The target was a DUF1579 domain-containing protein from Erythrobacteraceae, or possibly one domain of it. The site was mostly loops rich in aromatic side chains, with a few neighboring strands, and the binder was an antibody Fv. Every structure and effect reported here was computed, with nothing measured in a lab.

Target sequence: MTCEPLDLTGQWHGTYTYPRNYGPATPFLATIEDQAGSLFGSIIEPDAFHGSQETMEAAIAGHRAGRSVDFTKTYRGQQFGYENPVDYVGQLSSDGLSVSGVWSLIEHNGTFEMFREISLSAQVEDEASEEVHEALEL

Starting design: VH: EVQLVESGGGLVQPGGSLRLSCAASGFTFYYQDMHWVRQAPGKGLEWVASIDPEGDDTYYADSVKGRFTISADTSKNTAYLQMNSLRAEDTAVYYCARGPSGPTGDYKGTFEYWGQGTLVTVSS VL: DIQMTQSPSSLSASVGDRVTITCRASQSVDDDLAWYQQKPGKAPKLLIYSADKLLSGVPSRFSGSRSGTDFTLTISSLQPEDFATYYCQQDKSRPYTFGQGTKVEIK

Numbering runs sequentially along each chain. Binder residues carry a VH or VL prefix, and residues without one belong to the target.

At the start, CDR-H1 and CDR-H2 met the loop from Arg20 to Pro24. CDR-H3 reached in among Phe49, Tyr75 and Tyr82, while both chains touched Phe80. Each mutant was compared with the baseline, the best design up to that point.

The first edit was VH Gly105Ala, at a CDR-H3 glycine that only grazed Gly81 and Asn84. The mutant's predicted grip on the target tightened, and it became the baseline. The alanine formed a backbone hydrogen bond with Gly81, and new contacts appeared from VH Thr104 to Tyr82, VH Asp106 to Leu105 and VH Tyr31 to Phe49. Alanine allows fewer backbone shapes than glycine, so it may have steadied the loop.

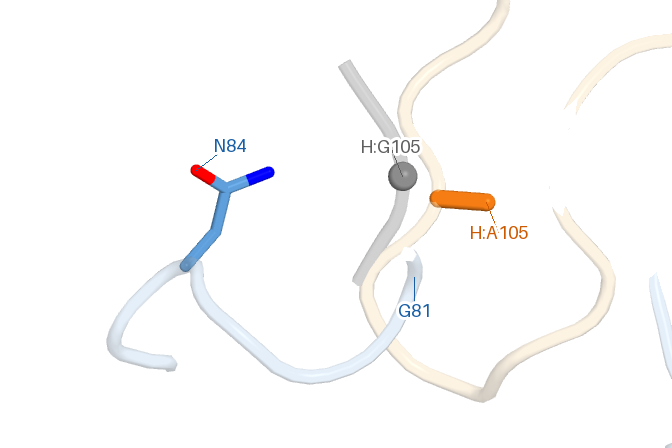
VH Gly105Ala beside Gly81 and Asn84, with the old side chain in gray, the new one in orange and target residues in blue. Only one of the repeated predictions is pictured each time, with dashes for its possible hydrogen bonds; the text counts only contacts that most of the models share.

VH Asp57Gly removed a CDR-H2 side chain that had no lasting contact with the target. In the model, this appeared to leave binding about the same, and the baseline stayed. Glycine made no steady contact either, so there was probably little to lose.

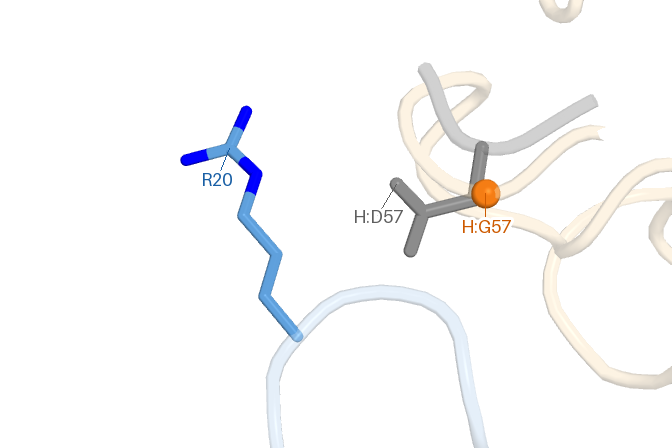
VH Asp57Gly, shown with Arg20.

VH Thr104Ile changed a CDR-H3 residue that packed against Tyr75, Tyr82, Asn84, Val86 and Leu105 and hydrogen bonded to the backbone from Gly81 to Asn84. As a result, much of the predicted affinity was lost. The mutant could not be placed reliably on the target. Isoleucine is larger and lacks threonine's hydroxyl, so it likely crowded the pocket while leaving backbone groups without a partner.

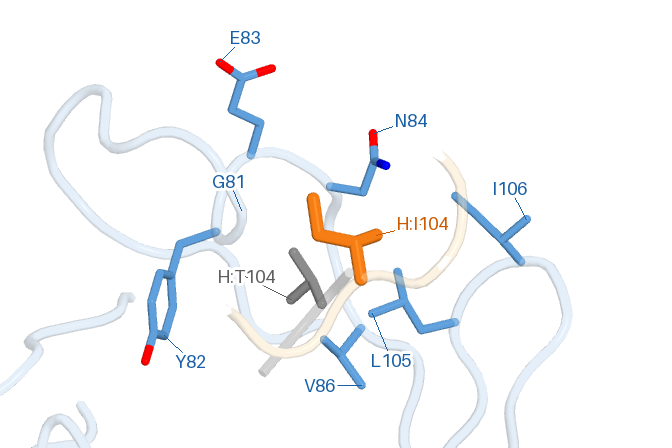
VH Thr104Ile with Gly81 through Asn84, Val86 and Leu105.

Next came VH Gly102Asn, where the CDR-H3 glycine lightly brushed Phe49, Gly81 and Tyr82. The prediction was that this mutant should bind far less avidly than the baseline. No trustworthy bound arrangement emerged. There may have been no room for a side chain, or the loop may have needed a turn that glycine makes most easily.

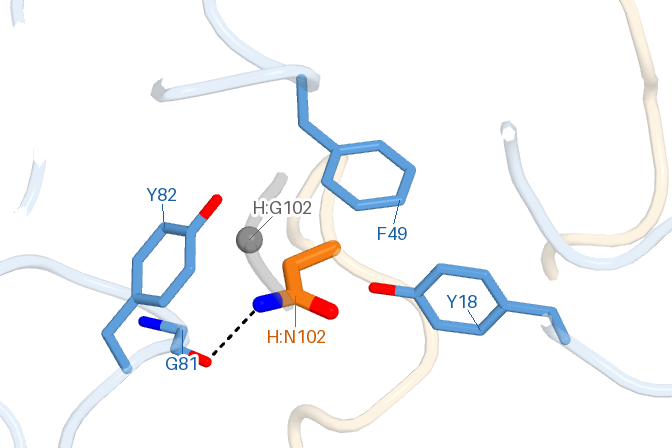
VH Gly102Asn among Tyr18, Phe49, Gly81 and Tyr82.

VH Gly102His put an aromatic ring at the same spot near Phe49 and Tyr82. Introduced into the binder, it severely compromised the computed affinity. The binding mode was again uncertain, suggesting that any chance of ring stacking was outweighed by the cost of replacing glycine.

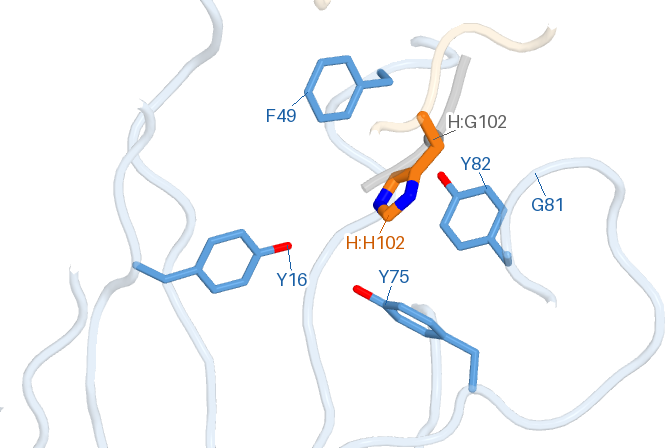
VH Gly102His with Tyr16, Phe49, Tyr75, Gly81 and Tyr82.

In CDR-H1, VH Phe27Asn replaced a ring that rested on Phe49 and His50. The modeled grip neither tightened nor loosened appreciably, so the edit was not kept. Asparagine hydrogen bonded to the backbone of Phe49, while VH Asp106 lost touch with Glu107. The new bond may have roughly paid for the lost packing.

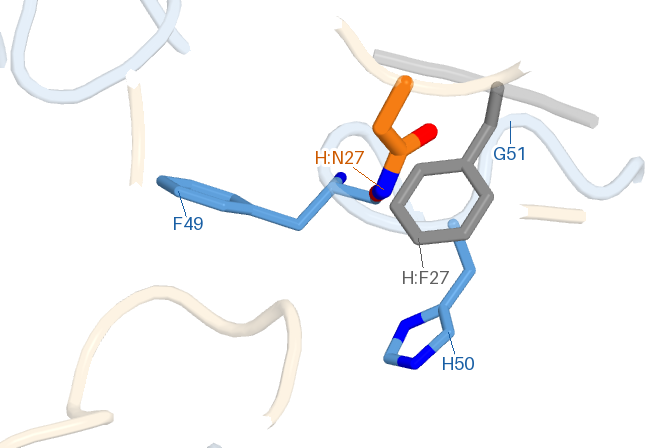
VH Phe27Asn beside Phe49, His50 and Gly51.

VH Gly102Leu offered a purely hydrophobic side chain where glycine skimmed Phe49, Gly81 and Tyr82. It appeared to impair modeled binding badly, and the complex could not be predicted with confidence. Amide, aromatic and aliphatic replacements had now fared alike, which pointed to space or backbone shape as the constraint.

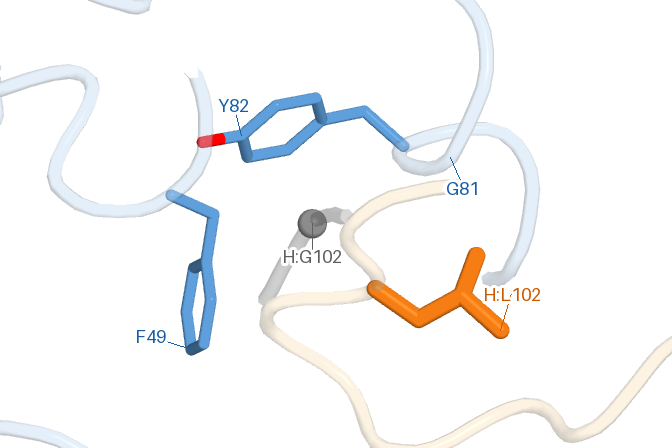
VH Gly102Leu with Phe49, Gly81 and Tyr82.

VH Pro53Thr altered a CDR-H2 proline that lay against Tyr22. Predicted affinity fell as a result. Threonine found no stable contact, and CDR-H1 rearranged its hold: VH Tyr30 picked up Tyr22, Gly23 and Pro24, while VH Tyr31 let go of Gly23, Pro24 and Phe49. Proline rings pack well on aromatic faces, and this one probably helped keep the neighboring loops aligned.

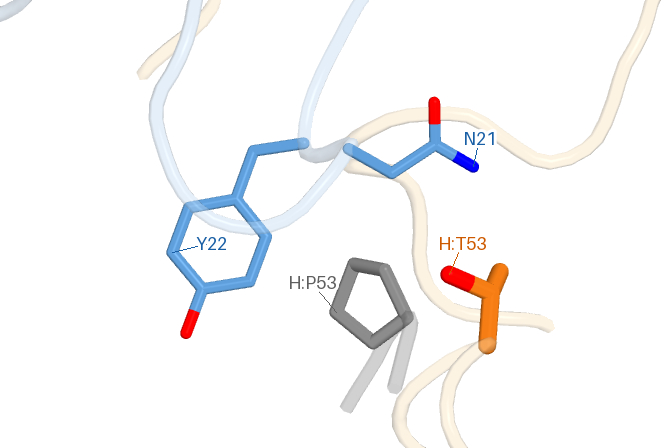
VH Pro53Thr next to Asn21 and Tyr22.

VH Glu112Leu swapped out a CDR-H3 glutamate that leaned on Phe80. This mutant was expected to bind much less avidly than the baseline, and it had no dependable position on the target. Leucine would seem a natural partner for phenylalanine, and the contacts did not explain the result.

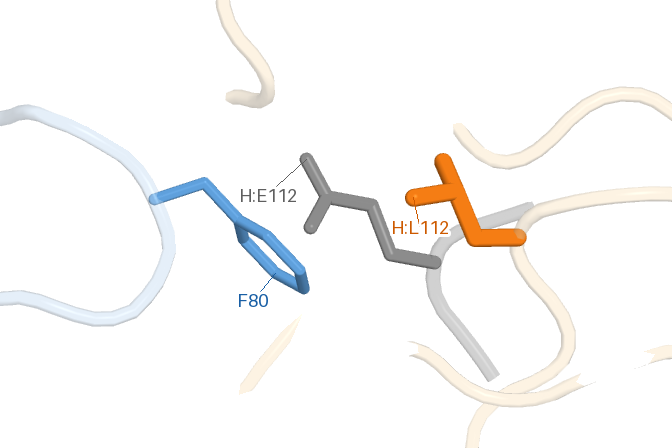
VH Glu112Leu beside Phe80.

VH Tyr30Gly stripped a CDR-H1 ring that had only a glancing contact with Asn21 in the baseline. The edit left the computed affinity lower. Glycine grazed Asn21 and Tyr22, but contacts vanished between VH Tyr31 and Phe49, VH Pro100 and Gly81, and VH Ser101 and His50. The tyrosine may have mattered more for loop shape than for direct contact.

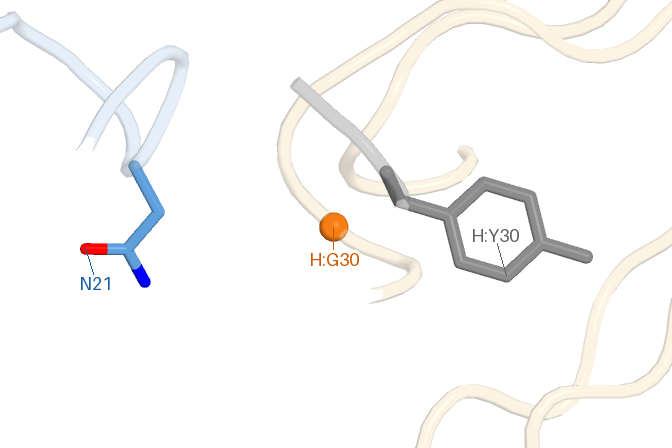
VH Tyr30Gly, shown with Asn21.

VH Pro103Val changed the CDR-H3 proline that nestled among Tyr16, Phe49, Tyr75 and Tyr82, with its backbone hydrogen bonded to Tyr18. The predicted grip loosened dramatically, and no convincing complex was found. Valine is similar in size, so the missing ingredient was probably proline's ring, which both fixes the backbone and sits compactly against aromatics.

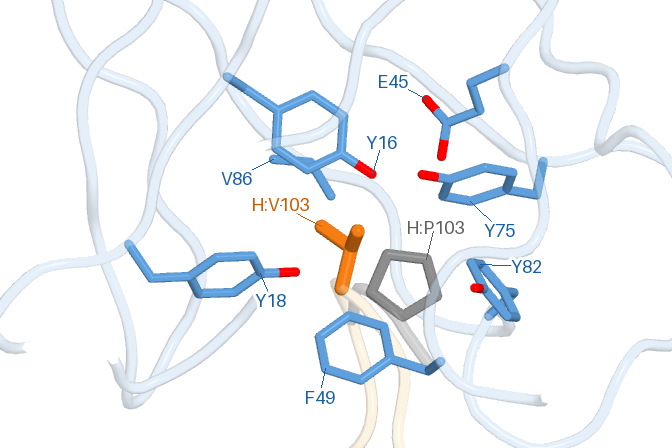
VH Pro103Val surrounded by Tyr16, Tyr18, Phe49, Tyr75 and Tyr82.

VH Thr110Tyr enlarged another CDR-H3 residue in contact with Phe80. In the model it greatly impaired binding, leaving the binder's placement unresolved. Phe80 was already hemmed in by VH Pro100, VH Glu112, VL Leu46, VL Tyr49 and VL Leu55, so an extra ring plausibly did not fit.

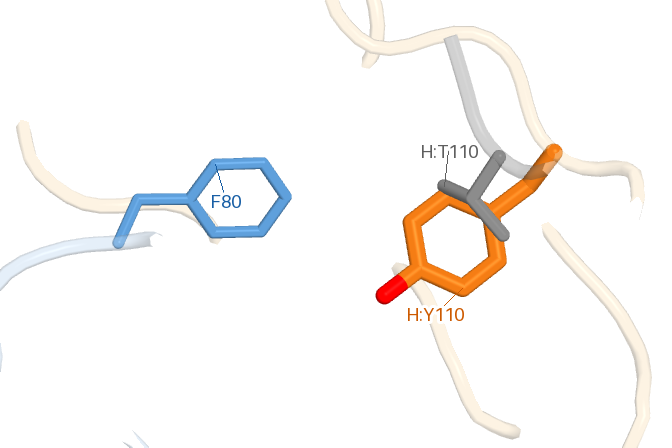
VH Thr110Tyr beside Phe80.

VH Thr104His brought a polar ring to the threonine that linked the Gly81 to Asn84 backbone with Tyr75, Val86 and Leu105. Predicted affinity was lost, though less than with isoleucine. Histidine kept only the backbone bond to Gly81 and packing on Asn84. VH Ala105 lost its bond to Gly81 and VH Asp106 parted from Leu105 and Ile106, although VH Glu54 gained a bond to Asn21. Both replacements suggested that this pocket suited a small side chain with a hydroxyl.

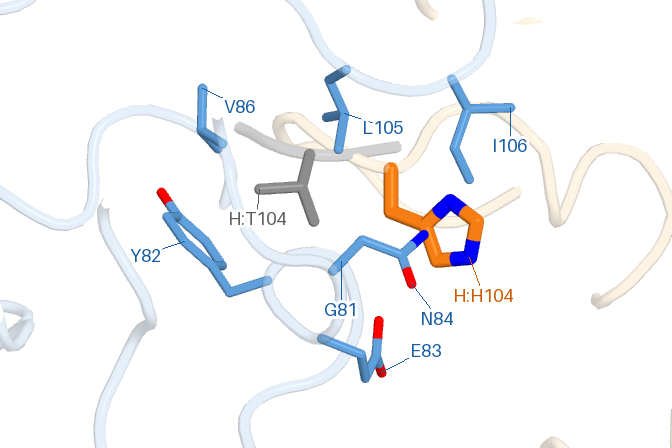
VH Thr104His with Gly81 through Asn84, Val86 and Leu105.

VH Pro103Leu placed a longer aliphatic side chain where proline met Tyr16, Phe49, Tyr75 and Tyr82. By the prediction, the mutant should bind far less avidly than the baseline. As with valine, no credible binding mode remained, so hydrophobicity alone seemed unable to replace proline's shape and stiffness.

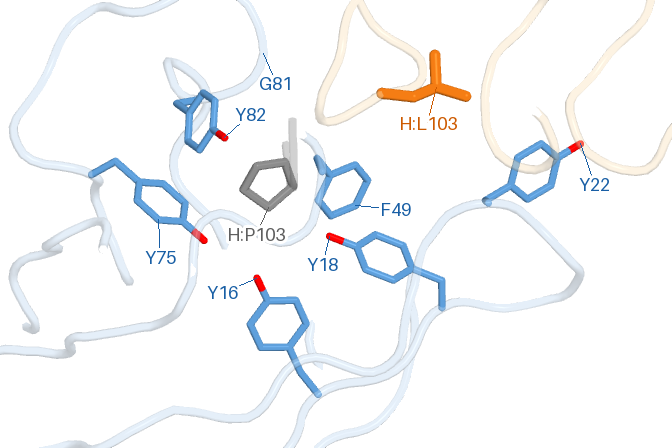
VH Pro103Leu laid onto the baseline's pose, with Tyr16, Tyr18, Phe49, Tyr75 and Tyr82.

VH Tyr107Pro replaced a CDR-H3 tyrosine that had no consistent contact with the target. Introduced into the binder, it improved the predicted affinity, and this mutant became the baseline. The proline packed against Tyr22, Glu107 and His108, and VH Asp33 gained a hydrogen bond to Tyr22, while VH Ser101 released His50. A compact, rigid residue likely let this side of the loop settle onto the target.

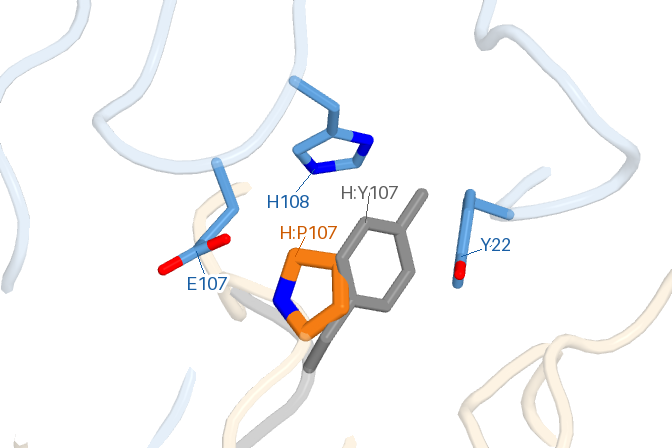
VH Tyr107Pro with Tyr22, Glu107 and His108.

VH Asp106Lys reversed the charge of a CDR-H3 residue that sat against Glu107. The modeled grip tightened, and the edit was kept. Lysine packed on Leu105, and VH Pro107 no longer touched Glu107. No salt bridge from the lysine appeared, so the gain probably came from relieving repulsion between two acids, along with its long side chain lying on the leucine.

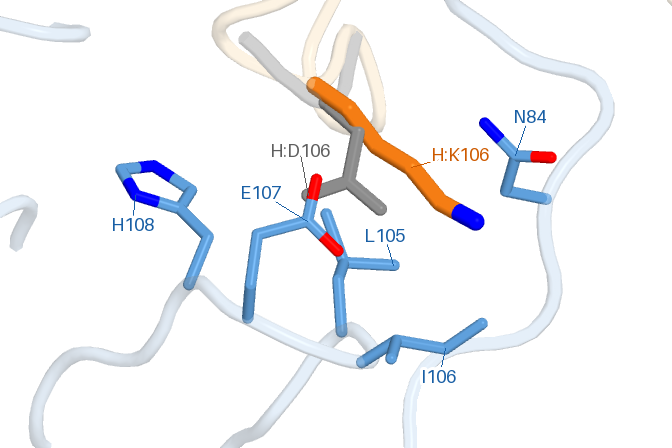
VH Asp106Lys with Asn84, Leu105, Glu107 and His108.

The best design overall combined VH Gly105Ala, VH Asp106Lys and VH Tyr107Pro. It was predicted to bind far better than the start, with moderate confidence in the modeled interface.

Final design: VH: EVQLVESGGGLVQPGGSLRLSCAASGFTFYYQDMHWVRQAPGKGLEWVASIDPEGDDTYYADSVKGRFTISADTSKNTAYLQMNSLRAEDTAVYYCARGPSGPTAKPKGTFEYWGQGTLVTVSS VL: DIQMTQSPSSLSASVGDRVTITCRASQSVDDDLAWYQQKPGKAPKLLIYSADKLLSGVPSRFSGSRSGTDFTLTISSLQPEDFATYYCQQDKSRPYTFGQGTKVEIK

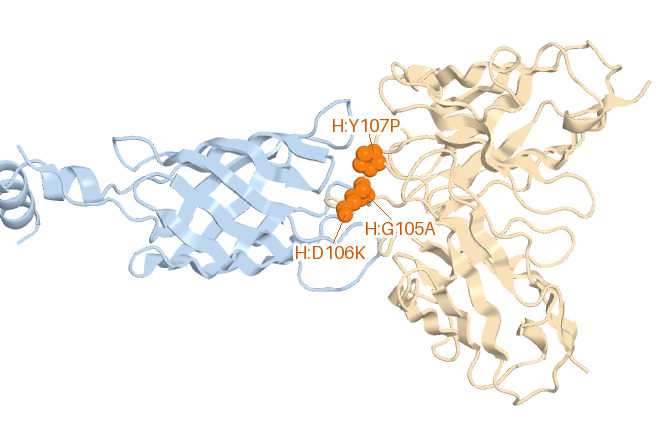
The final complex, with the target in pale blue, the binder in pale orange and the side chains that differ from the start as orange spheres.

Against this target, the predictions favored a precisely shaped CDR-H3 tip: VH Gly102 with no side chain, VH Pro103 among the aromatic rings, and VH Thr104 bonding to the Gly81 to Asn84 backbone. Just beyond it, they preferred alanine at VH 105, lysine at VH 106 and proline at VH 107, which together reached Gly81, Leu105, Tyr22 and His108.

Around that core, they favored keeping VH Thr110 and VH Glu112 at Phe80, beside the VL contacts, and VH Tyr30 and VH Pro53 at Asn21 and Tyr22. VH 27 and VH 57 tolerated the edits tried, although VH Asp57 joined VH Asp52 and VH Glu54 in salt bridges to Arg20 in the final model. The things to avoid, by these predictions, were extra bulk at the loop tip or beside Phe80, the loss of prolines that rest on aromatic rings, and an acid facing the target's Glu107.